Designing a minibinder against ribosomal protein uL24

A surface crowded with glutamates is awkward to bind. Its carboxylates are comfortable in water, so a partner that covers them must offer salt bridges or hydrogen bonds in return, while also fitting the nonpolar patches between them. That is the problem facing a 91-residue minibinder at this site on large ribosomal subunit protein uL24 from Haloquadratum walsbyi. Every structure and outcome here reflects a computed view of the interface, with nothing measured in a lab.

The target sequence: MSKQPRKQRTRTETAPLHERQRAVRATLSDELREEYGQRNVRVNAGDTVEVLRGDDAGHEAEVVTVDLTETVIHVEDVTIEKADGEEVPRPLDSSNLRVTELNLEDSKREARLEEGDEQ

The starting binder: PLYEGLRWRIGKGKGGNAIFIYLYFSSEEEKELAKRLALEFIRVMERFMRENPGVPMEFTARVLKHEVRLIFRVDDKRLVDELLRRLEEVQ

Modelled complex:
């Protein structure tokens, strides 16, 4: 007799907690890791990132949009050209990015990072 | 005041051996003010290094897209705290 329902229920119970706290995370630069004592951070609009891989590797730009639904990040000046010549933002996977500067205008974010509560 | 309105922050890194200073700017005018304030912090650090010649110390200064970043590393946690107090007096 299969126990598939029990396994699925357990995995479902673990997953829903993260939908209200969804975030797209990227690695911090070495300097920021040294300050905050953590390897990665939830990316916010206004952060500066470096593209690590792909056609845009080496590009450093401000984060414009963090798309939680598609789990992608759009940065300024990184686009692709469609067949009709239109330029649209290239969706970037956070695994290909490194955060080099943080936008700390939100004092709650700043407090979480300083307290070590940012996960 | 010359630096009034310039946003900046200072703190110790989690390892306790470094001080980080972030001097934020959003215009070329603010960038120049940030660089001038950074030099004042650097002068404090350079004096501190001269006062403590047997302690490994170093600093870096970088001008990034939206900030000037200083990192002052001191291989003595007690001296890091003293340096932090001096840096907090710059402004």
């Amino acid at each position: 007799m299969s126990k598939q329902p029990r396994k699925q229920r357990t995995r479902t119970e673990t997953a829903p907690l993260h939908e209200r706290q969804r975030a797209v995370r990227a690695t911090l630069s070495d300097e920021l890791r040294e300050e905050y004592g953590q390897r990665n951070v939830r990316v916010n609009a206004g952060d500066t990132v470096e593209v690590l891989r792909g056609d845009d590797a080496g590009h450093e730009a401000e984060v414009v949009t963090v798309d939680l639904t598609e789990t992608v990040i759009h940065v300024e000046d990184v686009t692709i050209e469609k067949a009709d010549g239109e330029e649209v933002p290239r969706p970037l996977d956070s695994s290909n990015l490194r955060v080099t500067e943080l936008n700390l205008e939100d004092s709650k974010r700043e407090a979480r990072l300083e307290e070590g509560d940012e996960q | 005041p010359l630096y009034e309105g310039l946003r900046w922050r200072i703190g110790k890194g989690k390892g306790g051996n470094a001080i980080f200073i972030y001097l934020y700017f959003s215009s070329e005018e603010e960038k120049e003010l940030a660089k001038r304030l950074a030099l004042e912090f650097i002068r404090v650090m350079e004096r501190f290094m001269r006062e403590n010649p047997g302690v490994p110390m170093e600093f870096t200064a970088r001008v990034l897209k939206h900030e000037v970043r200083l990192i002052f590393r001191v291989d003595d946690k007690r001296l890091v705290d003293e340096l932090l107090r001096r840096l907090e007096e710059v402004q």

All mutations are in the binder, and each mutant is compared with the parent sequence, meaning the best design so far.

Is it true that p.Arg9Leu with p.Arg73Tyr changes binding very little? No, predicted binding deteriorates sharply. In the parent sequence, Arg9 forms salt bridges with target Glu35, Glu110 and Glu114, while binder Arg73 pairs with target Glu34. The mutant cannot be placed reliably, plausibly because both positive charges are gone.

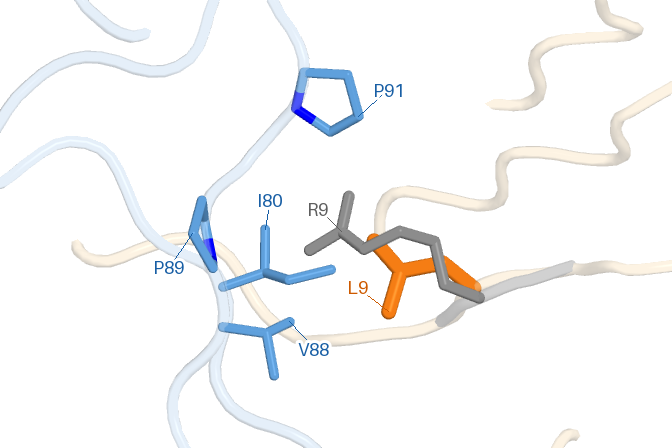
Here p.Arg9Leu appears with the old binder overlaid on the new pose, the old side chain gray, the new orange, and target Ile80, Val88, Pro89 and Pro91 blue. Dashes in these pictures mark polar contacts in a single prediction; the description keeps to bonds found in a majority of the models.

Are p.Tyr24Trp, p.Leu64Asn and p.Ile71Lys tolerated without loss of affinity? No, much predicted affinity is lost. Lys71 gains a salt bridge to target Glu34, but Asn64 only grazes target Glu101, where leucine rested, and Trp24 finds no lasting contact. Binder Arg9 also loses its bonds to target Glu35 and Tyr36. No single mutation can be blamed.

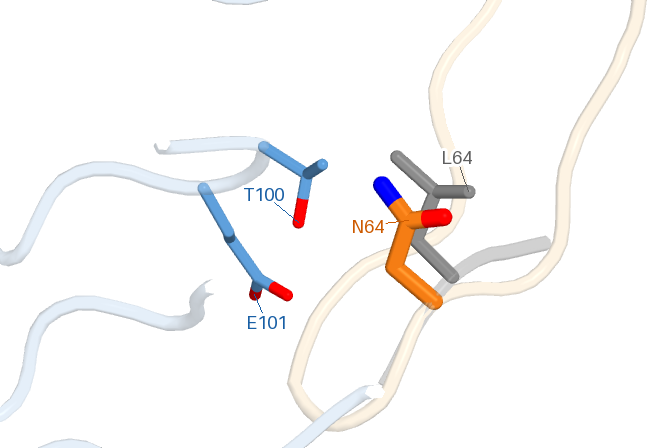
The p.Leu64Asn site is shown with target Thr100 and Glu101.

How would p.Lys65Leu with p.Ile71Val change engagement with the target? Modelled engagement strengthens slightly, and both mutations join the parent sequence. Loop residue Leu65 keeps lysine's contact with target Thr48 and its backbone hydrogen bond to Glu101, and adds packing against target Ala61. Val71 draws back from target Glu31. The extra nonpolar contact may account for the small gain.

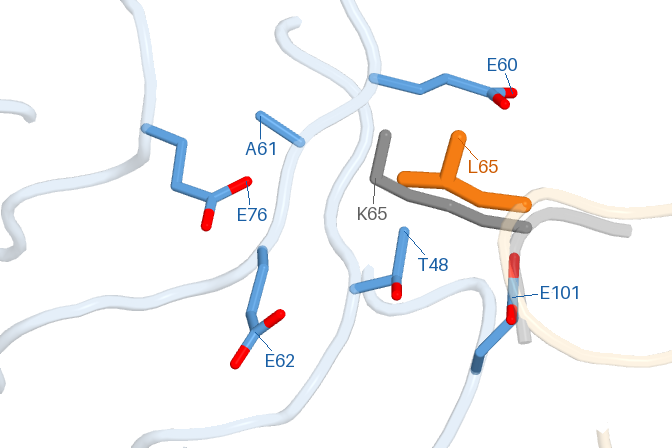
Target Thr48, Ala61 and Glu101 accompany p.Lys65Leu.

Does p.Leu65Thr leave binding much as it is? No, computed binding deteriorates. Threonine adds a hydrogen bond to target Glu101 but gives up the packing against target Thr48 and Ala61, suggesting that reaching this patch is worth more than the new bond.

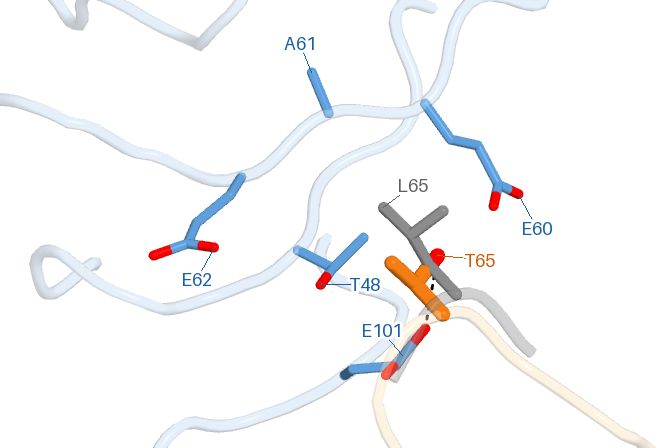
The p.Leu65Thr site is shown with target Thr48, Ala61 and Glu101.

Can the binder tolerate p.Leu65Asn with p.Glu67Gln? Yes, predicted affinity is about the same, and the parent sequence stays. Asn65 retains target Thr48 but not Ala61, while Gln67 removes a negative charge beside target Glu101. Binder Arg9 loses its contacts with target Leu104, Glu110 and Glu114. Gains and losses may be cancelling.

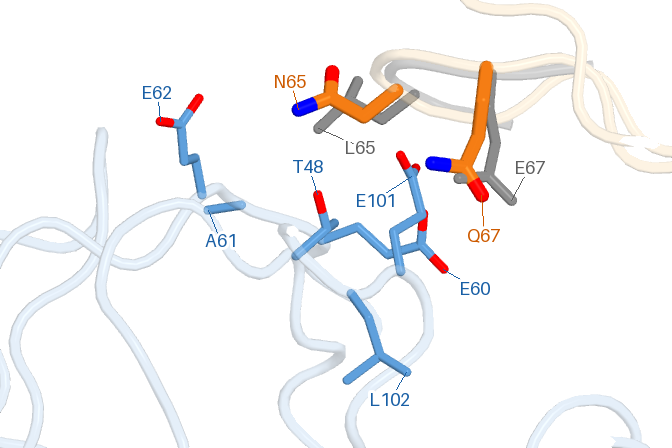
Both p.Leu65Asn and p.Glu67Gln appear with target Thr48, Ala61 and Glu101.

What would p.Tyr24Glu do to engagement? It greatly weakens it in the prediction. Tyr24 only brushes target Leu104, and glutamate makes no stable contact. Binder Arg9 loses the same contacts as in the previous mutant, so contacts alone do not explain the drop. Added negative charge near an acidic target is one possible cause.

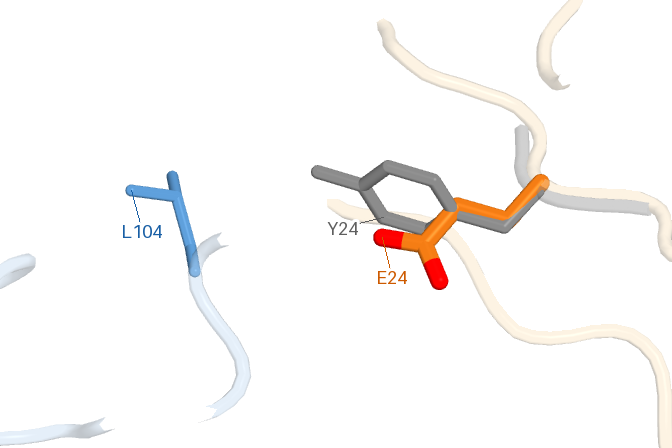
Target Leu104 is drawn with p.Tyr24Glu.

Is it true that p.Leu64Lys makes little difference? No, modelled binding deteriorates. Lysine still lies against target Glu101, and adds packing with Thr100 and a salt bridge to Glu60 on the target. Binder Arg9 again loses target Leu104, Glu110 and Glu114. The cause is unclear, but a new salt bridge evidently guarantees nothing.

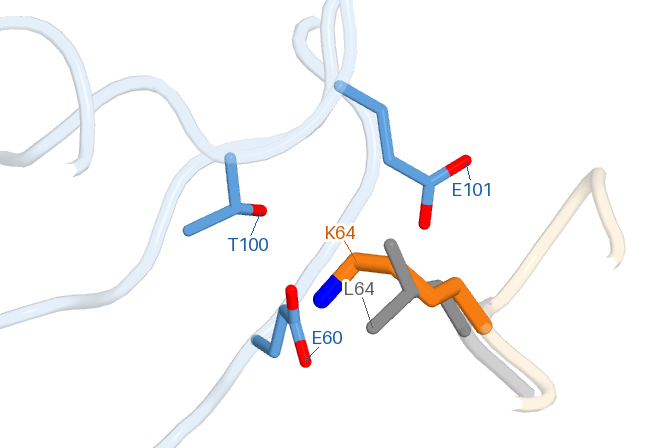
The p.Leu64Lys site is shown with target Glu60, Thr100 and Glu101.

Does affinity survive p.Gly13Tyr, p.Tyr22Val and p.Leu64Lys together? No, predicted affinity falls steeply, and no dependable binding arrangement emerges. Valine cannot reproduce the hydrogen bond from Tyr22 to target Glu35, and replacing flexible Gly13 may strain its loop. Either could compound the cost of Lys64.

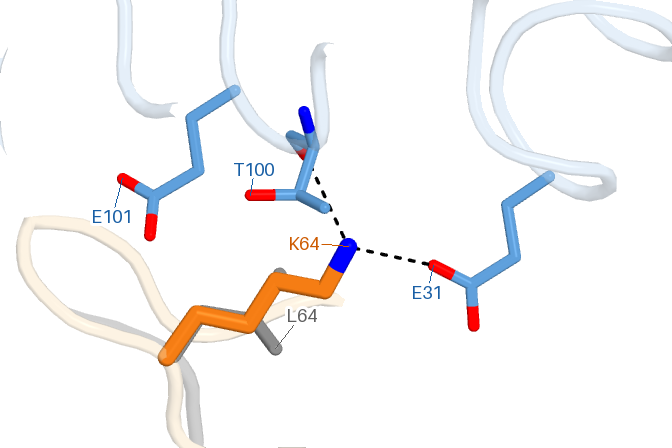
This mutant's p.Leu64Lys appears with target Glu31, Thr100 and Glu101.

How would p.Thr60Tyr with p.Leu64Lys affect engagement? Computed engagement becomes far weaker. Tyr60 packs against and hydrogen bonds to target Glu31, which threonine hardly reaches, and Lys64 again pairs with target Glu60. Binder Arg9 suffers the same losses as with Lys64 alone. These contacts leave the size of the decline unexplained.

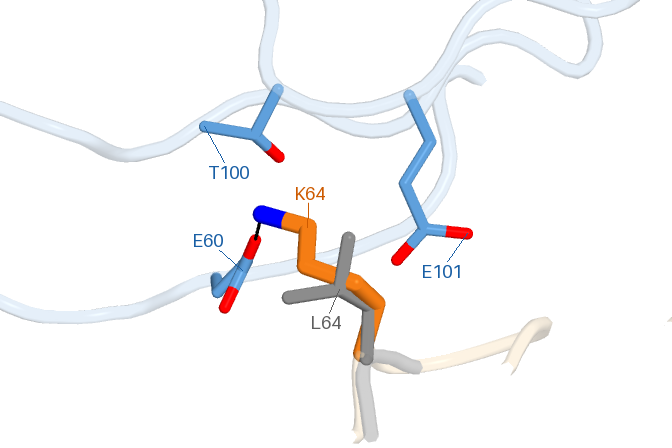
Target Glu60, Thr100 and Glu101 are drawn with p.Leu64Lys.

Do p.Ser26Lys, p.Glu30Gln and p.Ala61Pro leave binding nearly unchanged? No, predicted binding improves, and all three enter the parent sequence. Lys26 reaches from a loop to form a salt bridge with target Glu105, where serine had no regular partner. Binder positions 30 and 61 make no lasting target contact before or after. The bridge is the visible gain, though removing an acid or stiffening the backbone could also contribute.

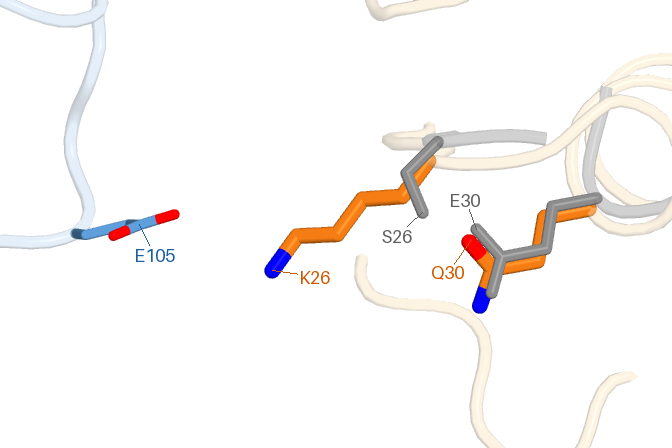
Both p.Ser26Lys and p.Glu30Gln appear with target Glu105.

Is p.Tyr22Arg tolerated without loss of affinity? Yes, expected affinity is about level, though the mutation is not kept. Arginine trades tyrosine's packing against target Leu32 and Glu35, and its hydrogen bond, for a salt bridge to Glu35. Binder Arg9 loses its own bridge to that glutamate, so the arginines may be competing.

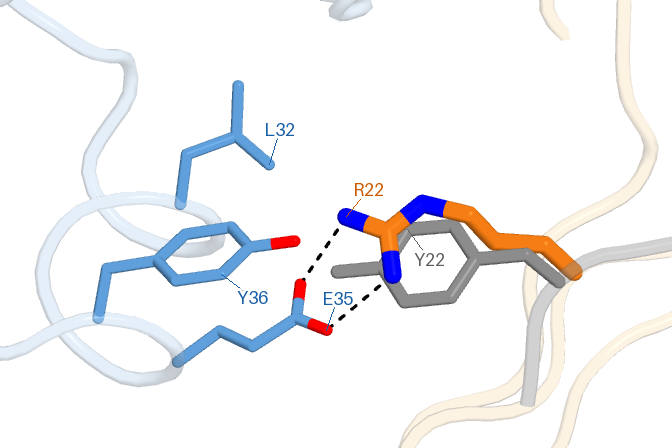
The p.Tyr22Arg site is shown with target Leu32, Glu35 and Tyr36.

What happens to engagement with p.Arg9Val, p.Leu64Asn and p.Leu65Arg? It is predicted to weaken severely, leaving the binder's placement uncertain. Valine cannot supply arginine's bonds to target Glu35 and Tyr36, and the leucines that cover target Thr48, Ala61 and Glu101 become polar. Disturbing both regions at once is probably too much.

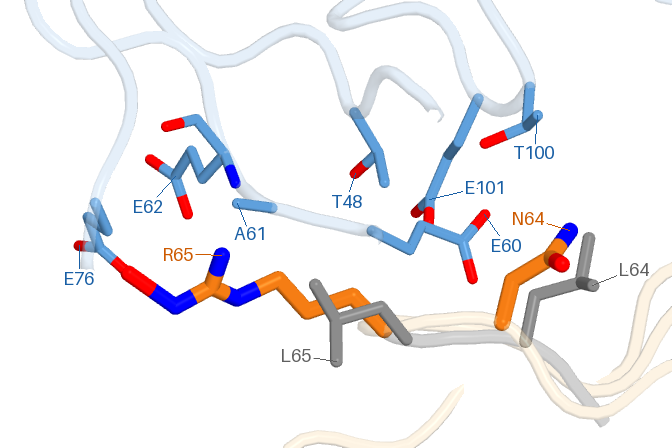
Target Thr48, Ala61, Thr100 and Glu101 accompany p.Leu65Arg and p.Leu64Asn.

Is it true that p.Leu64Phe changes binding very little? It is, according to the prediction, and leucine stays. Phenylalanine rests against target Glu101 just as leucine does, suggesting that either nonpolar side chain can serve here.

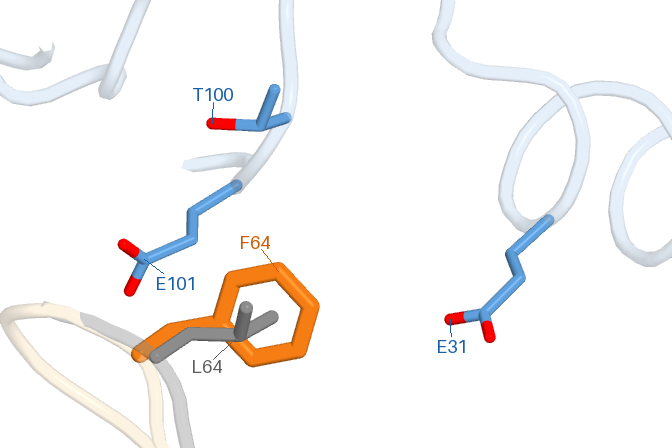
The p.Leu64Phe site is shown with target Glu31, Thr100 and Glu101.

Can the binder take p.Arg69His without losing affinity? No, computed affinity drops. Arg69 ties together separate parts of the target, pairing with Glu31, lying against Leu32 and hydrogen bonding to the backbone of Thr100. Histidine contacts only Glu31, probably because it is shorter and mostly uncharged.

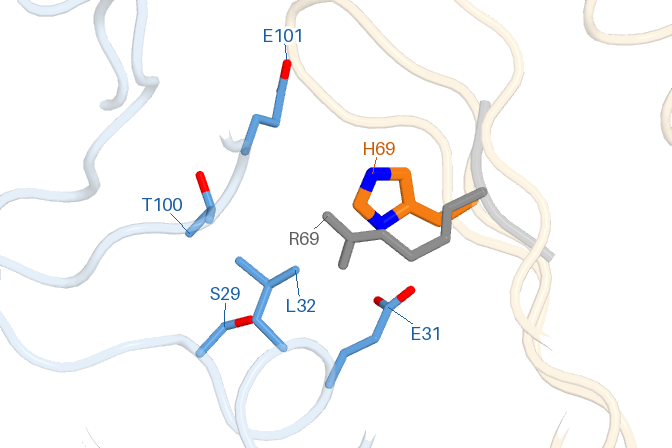
Target Glu31, Leu32 and Thr100 are drawn with p.Arg69His.

How would p.Leu65Lys, p.His66Lys and p.Glu67Asn change engagement? Modelled engagement weakens. Lys66 gains a salt bridge to target Glu62, and Asn67 replaces a charge repulsion with a hydrogen bond to target Glu101. However, position 65 loses target Thr48 and Ala61, and binder Arg62 loses its bridge to target Glu31. These losses seem to outweigh the gains.

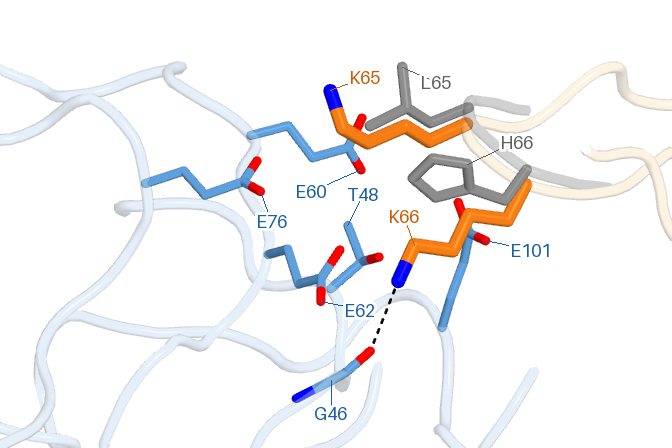
With the old binder overlaid on the new pose, p.Leu65Lys and p.His66Lys appear with target Gly46, Thr48, Glu62 and Glu101.

Do p.Leu65Lys and p.Glu67Asn, with His66 retained, leave binding much the same? No, predicted binding deteriorates badly. Lys65 pairs with target Glu76 instead of covering Thr48 and Ala61, and Asn67 scarcely meets target Glu101. Binder Arg62 loses its bridge to target Glu31, and His66 its backbone bond to target Glu101. By comparison, Lys66 appears to cushion the previous mutant.

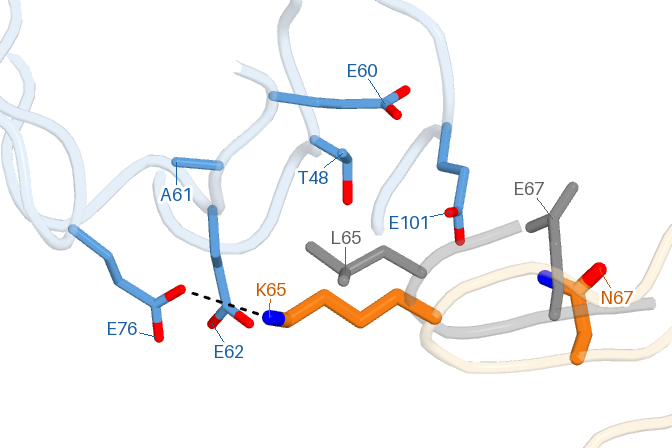
Both p.Leu65Lys and p.Glu67Asn appear with target Thr48, Ala61, Glu76 and Glu101.

Is p.Tyr22His tolerated without loss of affinity? Yes, predicted affinity even improves, and the mutation is kept. Histidine preserves the hydrogen bond and packing with target Glu35 while giving up target Leu32, and binder Phe20 loses contact with target Glu31. The smaller ring may fit more comfortably, but no new contact explains the gain.

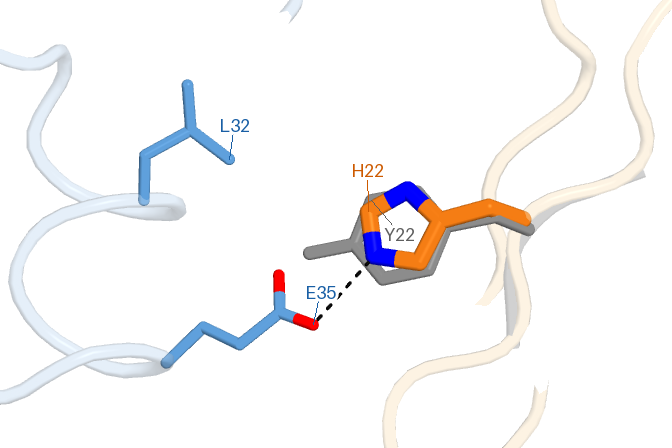
The p.Tyr22His site is shown with target Leu32 and Glu35.

The best design in the series carries p.Tyr22His, p.Ser26Lys, p.Glu30Gln, p.Ala61Pro, p.Lys65Leu and p.Ile71Val. It ranks far above the start, with a confidently modelled interface, although the Lys26 salt bridge is not among its final contacts.

Its sequence: PLYEGLRWRIGKGKGGNAIFIHLYFKSEEQKELAKRLALEFIRVMERFMRENPGVPMEFTPRVLLHEVRLVFRVDDKRLVDELLRRLEEVQ

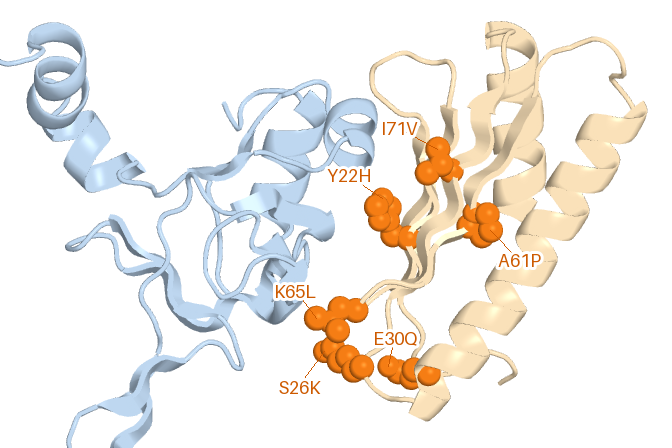
The whole final complex shows the target in pale blue and the binder in pale orange, with side chains that differ from the start as orange spheres.

The predictions favor a binder that meets this target's glutamates with long, positive side chains projecting from its strands. Binder Arg9 pairs with target Glu110 and Glu114, binder Arg62 and Arg69 with target Glu31, and binder Arg73 with target Glu34, though only Arg69 is tested alone. Around target Glu35, the binder offers a backbone hydrogen bond from Lys14, packing from Phe20 and a hydrogen bonding side chain at position 22, where histidine does best. Near target Glu101, the favored binder loop makes backbone hydrogen bonds, with leucine or phenylalanine at 64 and a side chain at 65, such as leucine, that reaches target Thr48.

The predictions argue against glutamate at binder position 24, lysine at 64, histidine at 69, and combinations that remove Arg9 or pull position 65 off its patch. Even on so acidic a surface, extra positive charge seems useful only where it leaves the existing packing and bonds in place.